# Fitting a nanobody to a helix and a strand

The target, a DUF1857 domain-containing protein from Betaproteobacteria, presents a chemically mixed site. A helix carrying acidic, polar and hydrophobic side chains lies beside a strand with exposed backbone groups. A binder must pay for stripping water from the polar groups while fitting the greasy patches between them.

Target sequence: MQFEHLIRISPADSSQAPALTRQQLWQGLVLRAELPMRFDENITSARIVAREGSVWQREIAFGTLIVHERIELEVEQEVRYHAQATELHPGGSRIMRIEEPEPGVLFVRFIYDMSALTANASEAELARLLPYVKSAYQQADMDTAERIIELIVTGQLTAQ

Starting nanobody: QVQLQESGGGLVQAGGSLRLSCAASGRTSNIYSMGWFRQAPGKEREFVATVRRKSGETVYADFVKGRFTLSRDNAKNMVYLQMNSLKPEDTAVYYCGALSSDKSSKGSEITIYWGQGTQVTVSS

Here is the predicted structure of the unmutated complex.
């Protein structure tokens, strides 16, 4: 089961307003990977347990649920997350990709693969639940993008 | 689409006070945050203060140092900037900004809307 959600980042108007850049969006995506609790209040803790070049190993907690992820970073292009399956979490993958088809025209594409999550569901169960699951992921994507933009314009992109 | 209209700028002596207002109109239900930025001649626009619509969480630039207070009226889609202990260095055009989203059949979009600006001049 795979779906995508594309978000356009628009400066609206004003030639005197600061332009948002691919580099700033990238810094926001990296911050989300490193300090995800600044983006999702359900995350109670997070740490990067290993860094080998552009590949990170991350452990995050949602209360008592612990998730281990391998994160691949492609500078100014995308961040790929691969969550490890456990008895309590089915795993999965997601990609957050910056797209710039013309200079200054910026998008973030969110790509999800939830095949493990839906593997044991009946066709009727999937038809009933999937719209709600998609809507929830789409709202989380909007929240993530909005937070990145807020951090850019307020000068808060710097991690500690 | 969101339209922003500032008011309350003017000329004031150092140590004085001003209150800026910003009214949002149009599709205001999806505003994530609103706030104030300022731009002095020959300088880049800089962040002053923002407030998240739902939580009421506010963030201030370091130079504010408790001199400015941001408040809101969500029912009227208004934000206000109370500026006290004004200094000549605060002289600038003050812009209202709003971060908003739109999710329609044409796709998802996040836009920063800006007002026309209101001049604040602090004389020594």
């Amino acid at each position: 089961m795979q779906f995508e959600h594309l978000i356009r980042i628009s400066p609206a108007d004003s030639s005197q307003a600061p332009a948002l850049t691919r580099q700033q969006l990238w810094q926001g995506l990296v911050l989300r990977a490193e300090l995800p609790m600044r983006f999702d209040e359900n995350i109670t803790s997070a740490r990067i347990v290993a860094r080998e070049g552009s590949v990170w190993q991350r452990e995050i907690a949602f209360g008592t649920l612990i998730v281990h992820e391998r994160i691949e970073l492609e500078v100014e292009q995308e961040v790929r997350y691969h969550a490890q399956a456990t008895e309590l979490h089915p795993g999965g993958s997601r990609i957050m990709r910056i797209e710039e088809p013309e200079p200054g025209v910026l998008f973030v594409r969110f790509i999800y693969d939830m095949s493990a999550l839906t593997a044991n569901a009946s066709e009727a169960e999937l038809a009933r639940l999937l719209p709600y699951v998609k809507s929830a992921y789409q709202q989380a994507d909007m929240d993530t993008a909005e937070r990145i933009i807020e951090l850019i314009v307020t000068g808060q992109l710097t991690a500690q | 689409q969101v339209q922003l209209q500032e008011s309350g700028g003017g000329l004031v002596q150092a140590g004085g006070s001003l209150r800026l207002s910003c009214a949002a109109s149009g599709r205001t239900s999806n505003i994530y945050s609103m706030g104030w930025f300022r731009q002095a001649p020959g300088k880049e626009r800089e962040f002053v203060a923002t407030v998240r619509r739902k939580s009421g969480e506010t963030v201030y630039a370091d130079f504010v140092k408790g001199r400015f207070t941001l408040s809101r009226d969500n029912a009227k889609n208004m934000v206000y900037l109370q500026m006290n202990s004004l200094k000549p260095e605060d002289t600038a055009v003050y812009y209202c900004g709003a971060l908003s989203s739109d999710k329609s059949s044409k796709g998802s979009e996040i836009t920063i809307y800006w007002g026309q600006g209101t001049q604040v001049t602090v004389s020594s």

All structures and binding effects described here were predicted by computation, and none was measured. Numbering is sequential along each chain and follows no antibody scheme. Edits were always made to the binder, and each trial was compared with the best design so far, called the reference.

## 1. Four CDR3 positions

The edits S100→A, S101→D, I110→L and I112→S together seemed to hurt predicted binding badly. S101 had hydrogen-bonded to target E146, whereas D101 only rested on target M142, probably an awkward place for an acid beside an acidic helix. L110 lost target I7 and the backbone bond to S10, and S112 traded packing on target I149 for a backbone bond to A12.

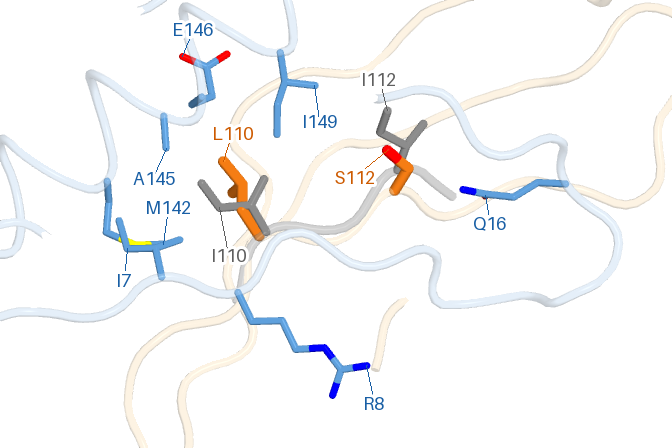
I110→L and I112→S near target I7, R8, M142 and I149, with old side chains gray, new ones orange and target residues blue. Throughout, dashed lines are the polar contacts of just the one model drawn; the text counts only contacts that most of the models share.

## 2. Positions 103 and 108 to 110

Predicted affinity following K103→R, S108→D, E109→T and I110→V increased, and this variant became the reference. R103 kept the hydrogen bond to target Q138 and added packing on M142, while D108 preserved the bond to target H5. T109 gave up a hydrogen bond to target S10. The smaller V110 touched less of the helix but retained its backbone pairing with target R8 and S10. No single edit could be credited.

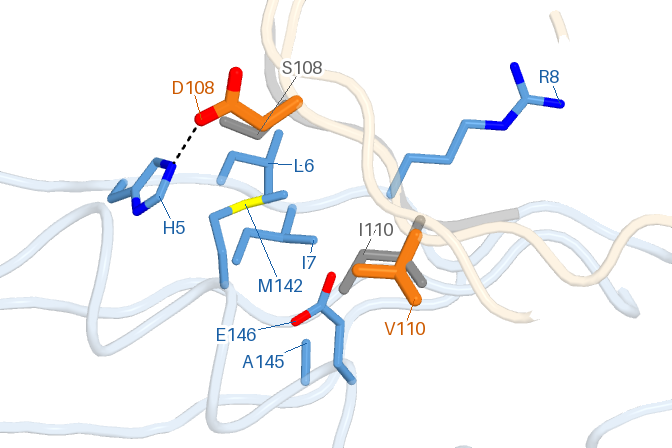
I110→V and S108→D near target H5, R8, M142 and E146.

## 3. Edits across the three CDRs

In summary, Y32→H, R52→Q, V59→P and R103→T were a large predicted setback. H32 only grazed target E146 and E150, against which the tyrosine had lain. Q52 reduced a salt bridge with target E150 to a hydrogen bond, and T103 no longer reached target Q138. Position 59 had little contact either way.

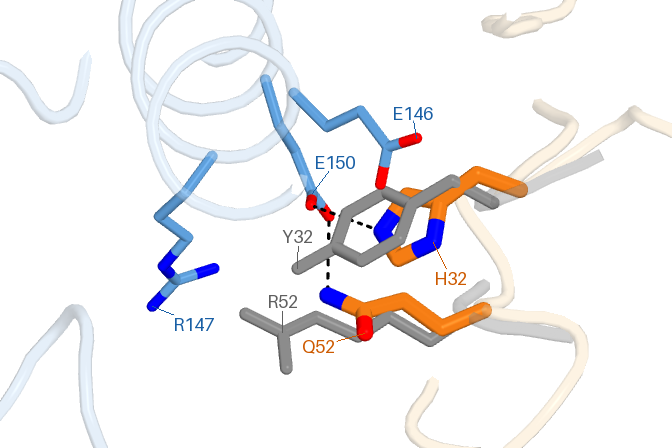
R52→Q and Y32→H near target E146, R147 and E150.

## 4. Position 32 in CDR1

Predicted affinity for the Y32→R variant went up, making it the reference. Tyrosine had merely packed against target E146 and E150, whereas arginine formed a salt bridge with E146. Giving that acid a countercharge probably explained the gain, although binder I112 also picked up backbone bonds to target S10 and A12.

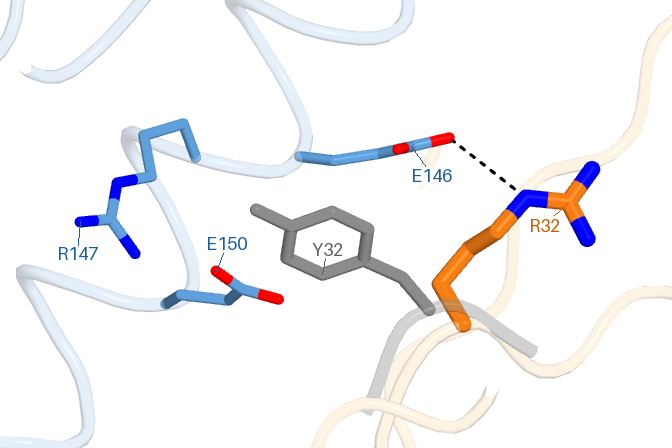
Y32→R near target E146, R147 and E150.

## 5. Positions 32, 99, 103 and 108

Combining R32→S, L99→F, R103→S and D108→P seemed to hurt greatly in the prediction. S32 offered target E146 a hydrogen bond in place of the salt bridge. S103 lost the bond to target Q138, and P108 the bond to H5. F99 shifted its packing from target E146 toward E150 and V153, which apparently did not compensate.

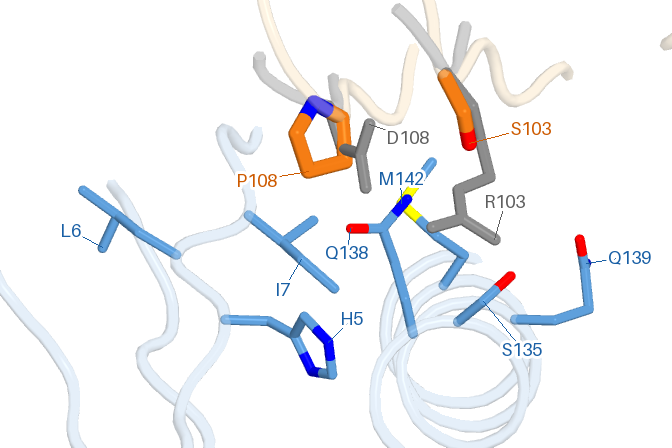
D108→P and R103→S near target H5, Q138 and M142.

## 6. Positions 33, 102, 103 and 111

Computed affinity following S33→N, D102→N, R103→Y and T111→S decreased sharply. N33 gained a hydrogen bond to target E150, and Y103 bonded to target Q139 instead of Q138. N102 stayed peripheral, while S111 withdrew from target S10 and A12. The new polar contacts may have been poor substitutes for the arginine's charge and reach.

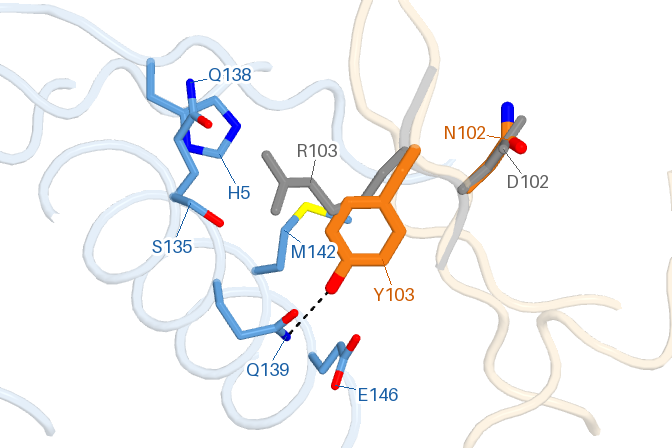
R103→Y and D102→N near target Q138, Q139 and M142.

## 7. Positions 102, 108, 110 and 111

The predicted verdict on D102→Y, D108→H, V110→D and T111→L was a severe setback. The variant could not be placed reliably on the target, so its contacts were unknown. One suspect was D110, which would put a carboxylate where valine had packed against target E146.

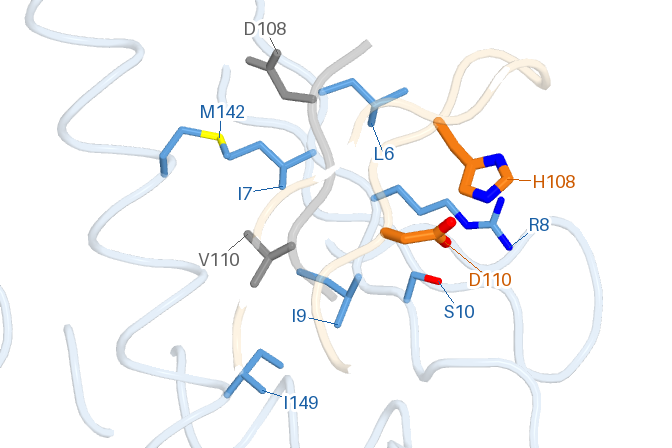
D108→H and V110→D near target R8, M142 and I149, with the variant laid onto the earlier design's pose.

## 8. Position 110 in CDR3

Predicted affinity for the V110→W variant went down steeply. Tryptophan kept the strand pairing, packed on target M142, A145, E146 and I149, and hydrogen-bonded to the M142 backbone. However, binder L99 and S101 both lost their hold on target E146. The bulky ring probably disturbed its neighbours, showing that a residue can gain contacts at the interface's expense.

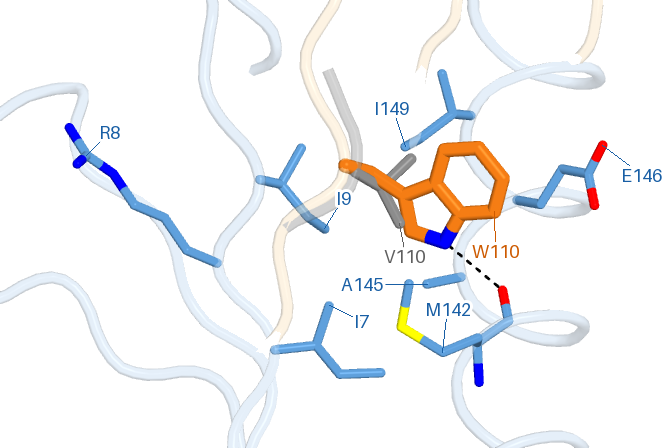
V110→W near target M142, A145, E146 and I149.

## 9. Position 52 in CDR2

The R52→V change seemed to hurt predicted binding. Valine removed a positive charge close to target R147, but it also forfeited the salt bridge and scarcely reached target E150. The bridge was presumably worth more than the repulsion cost.

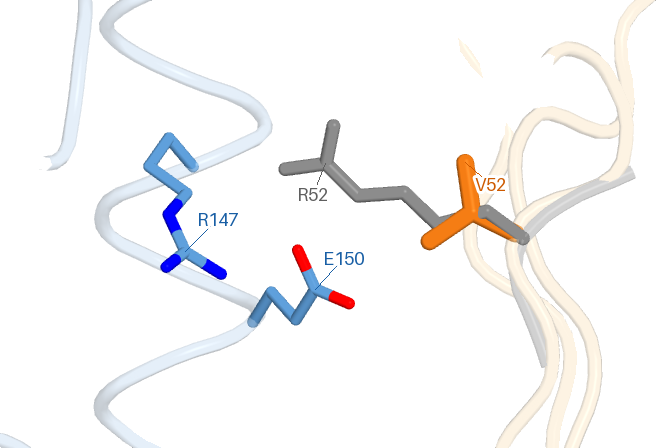
R52→V near target R147 and E150.

## 10. Positions 103, 108, 110 and 113

Modelled affinity following R103→P, D108→A, V110→D and Y113→L decreased greatly. No dependable binding arrangement emerged. The edits removed side chains that had bonded to target Q138 and H5 and packed on A12. As in trial 7, the failure to settle coincided with aspartate at 110, though that edit was not isolated.

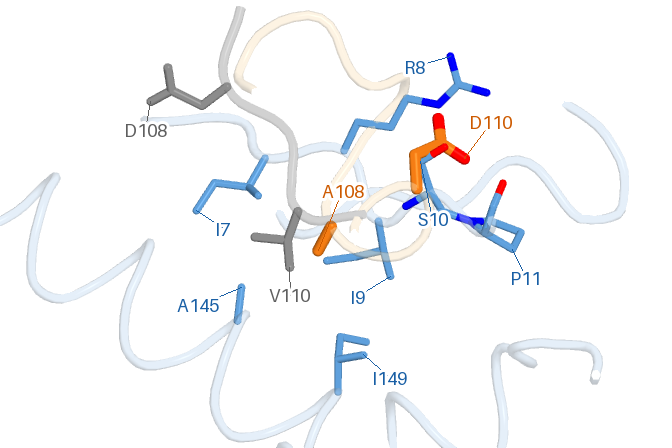
V110→D and D108→A near target I7, R8 and I149, with the variant laid onto the earlier design's pose.

## 11. Position 103 in CDR3

Taken alone, R103→I was a large predicted setback. Isoleucine still packed on target M142 but lost both the packing and the hydrogen bond with Q138. Hydrophobic contact therefore appeared insufficient here. Arginine can lay its stem along the methionine while its charged tip reaches the glutamine.

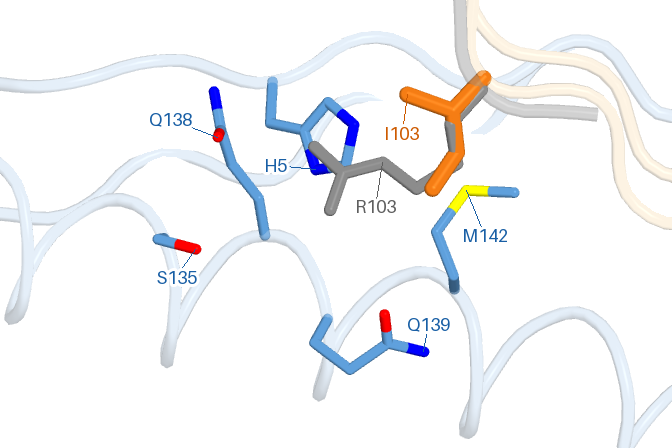
R103→I near target Q138, Q139 and M142.

## 12. Positions 33 and 111 to 113

Predicted affinity for the variant with S33→H, T111→G, I112→V and Y113→K went down. H33 gained packing on target E150. However, G111 and K113 let go of target A12, and V112 lacked the backbone bonds to target S10 and A12. Glycine may also have made this stretch more flexible and costlier to order.

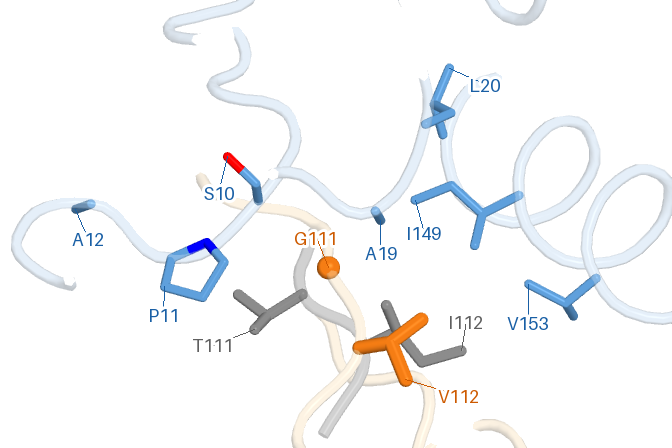
I112→V and T111→G near target S10, A12 and I149.

## 13. Position 109 in CDR3

The T109→E change seemed to do nothing to predicted binding, so threonine stayed. Glutamate kept the packing on target R8 and added a hydrogen bond to S10, while binder I112 and Y113 lost their contacts with that target loop. These effects may have cancelled, or each may have mattered little.

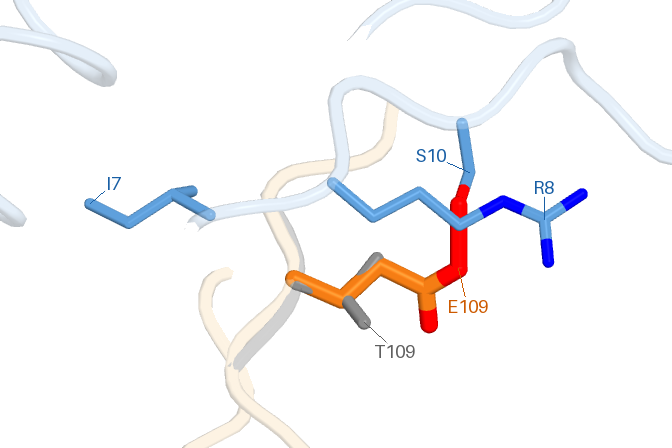
T109→E near target I7, R8 and S10.

## 14. Positions 32, 33, 108 and 113

Computed affinity following R32→A, S33→Y, D108→S and Y113→F decreased. A32 could not form the salt bridge to target E146, a likely cost given trial 4, although Y33 gained a hydrogen bond to target E150. S108 kept the bond to target H5, F113 left A12, and binder R103 swung from target Q138 to S135.

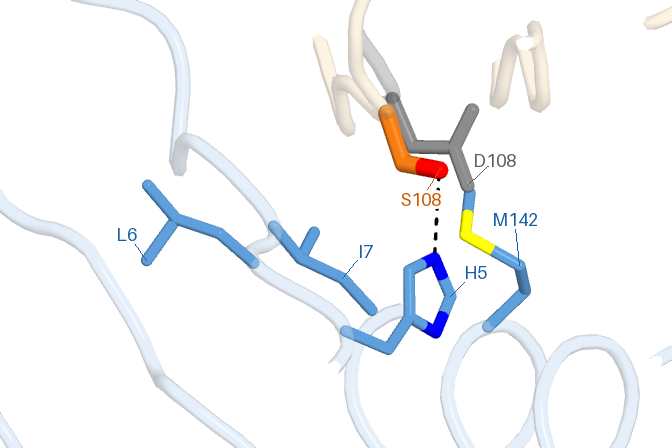
D108→S near target H5, I7 and M142.

## 15. Positions 52, 101, 111 and 112

On balance, R52→K, S101→Q, T111→S and I112→V were a predicted improvement, and this variant became the reference. K52 kept the salt bridge to target E150 without the close approach to R147. Where serine had bonded only to target E146, Q101 also reached Q139 and D143, and binder R32 gained a salt bridge to D143. S111 and V112 loosened their contacts with the target's S10 loop. The richer network on the helix plausibly drove the gain, but the edits were tested together.

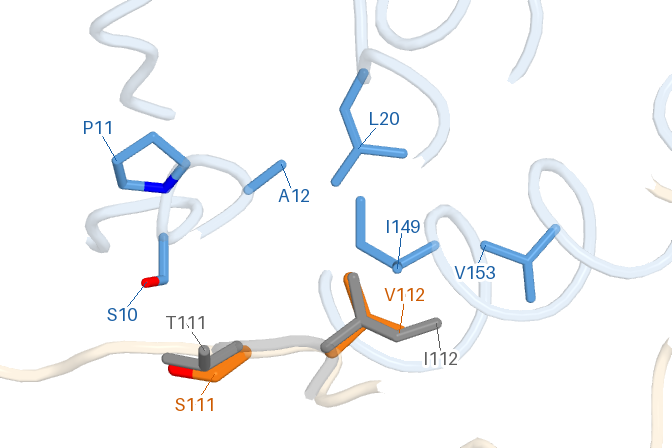
I112→V and T111→S near target S10, A12, L20 and I149.

## 16. Position 50 in CDR2

Predicted affinity for the T50→D variant stayed about the same, and the edit was not kept. Threonine had only brushed target T154. Aspartate brought a like charge near target E150, and binder L99 lost its packing on I149. The contacts did not explain why this was tolerated.

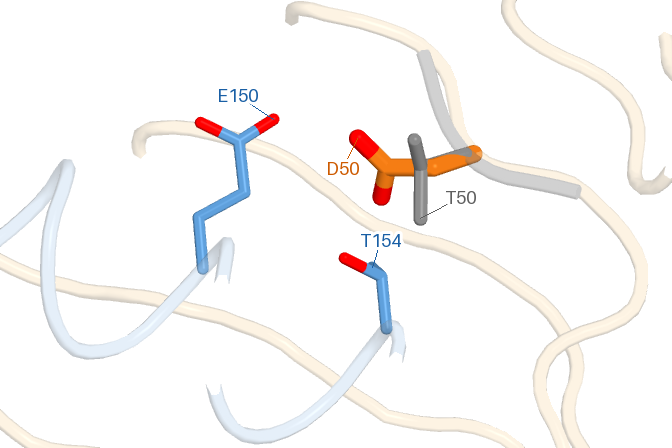
T50→D near target E150 and T154.

## 17. Positions 32, 99, 103 and 111

The edits R32→T, L99→H, R103→P and S111→R seemed to hurt predicted binding severely. T32 hydrogen-bonded to target E146, but the salt bridges to D143 and E146 were gone, and P103 lost the bonds to target Q138 and Q139. H99 still packed on target I149, and R111 bonded to S10. Losing both helix-facing arginines was the likeliest cause.

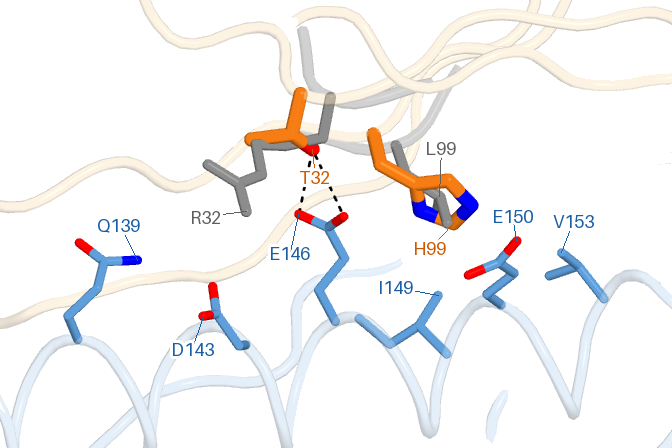
L99→H and R32→T near target D143, E146, I149 and E150.

## 18. Lysine and arginine at position 52

Predicted affinity following K52→R was maintained, so lysine stayed. Arginine kept the salt bridge to target E150 and added one to E146. Together with trial 9, this suggested that a positive charge mattered more than which residue supplied it.

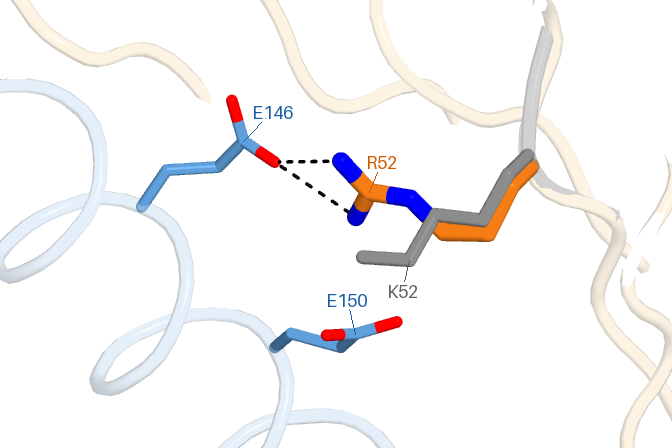
K52→R near target E146 and E150.

## The resulting design

The best design came from trial 15 and included the edits of trials 2 and 4. Its interface was modelled with confidence, and its predicted binding was far better than that of the starting nanobody.

Final sequence: QVQLQESGGGLVQAGGSLRLSCAASGRTSNIRSMGWFRQAPGKEREFVATVKRKSGETVYADFVKGRFTLSRDNAKNMVYLQMNSLKPEDTAVYYCGALSQDRSSKGDTVSVYWGQGTQVTVSS

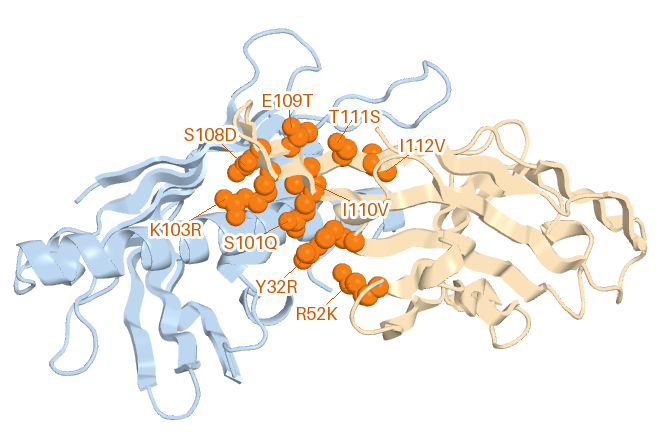
The final complex, with the target pale blue, the binder pale orange and side chains that differ from the start as orange spheres.

## What this target wants from a binder

The predictions favored positive charge facing the acidic helix: arginine at binder position 32 for target D143 and E146, and lysine or arginine at 52 for E150. They also favored arginine at 103, spanning target M142 and Q138, and glutamine at 101, though the latter's contribution was never isolated.

Along the target strand, the favored design paired the backbone of binder 108 and 110 with R8 and S10. Position 108 carried a small polar side chain for target H5, 110 carried a compact hydrophobic one, and 109 accepted threonine or glutamate. Binder L99 covered target I149, while the unedited framework residues F37, F47 and W114 packed on target V153, T154 and the A17–P18 loop, respectively.

The predictions disfavored replacing the basic residues at 32, 52 or 103 with uncharged ones, and placing tryptophan, or probably aspartate, at 110. Extra contacts were of little predicted value when they came at the expense of the bonds to the helix.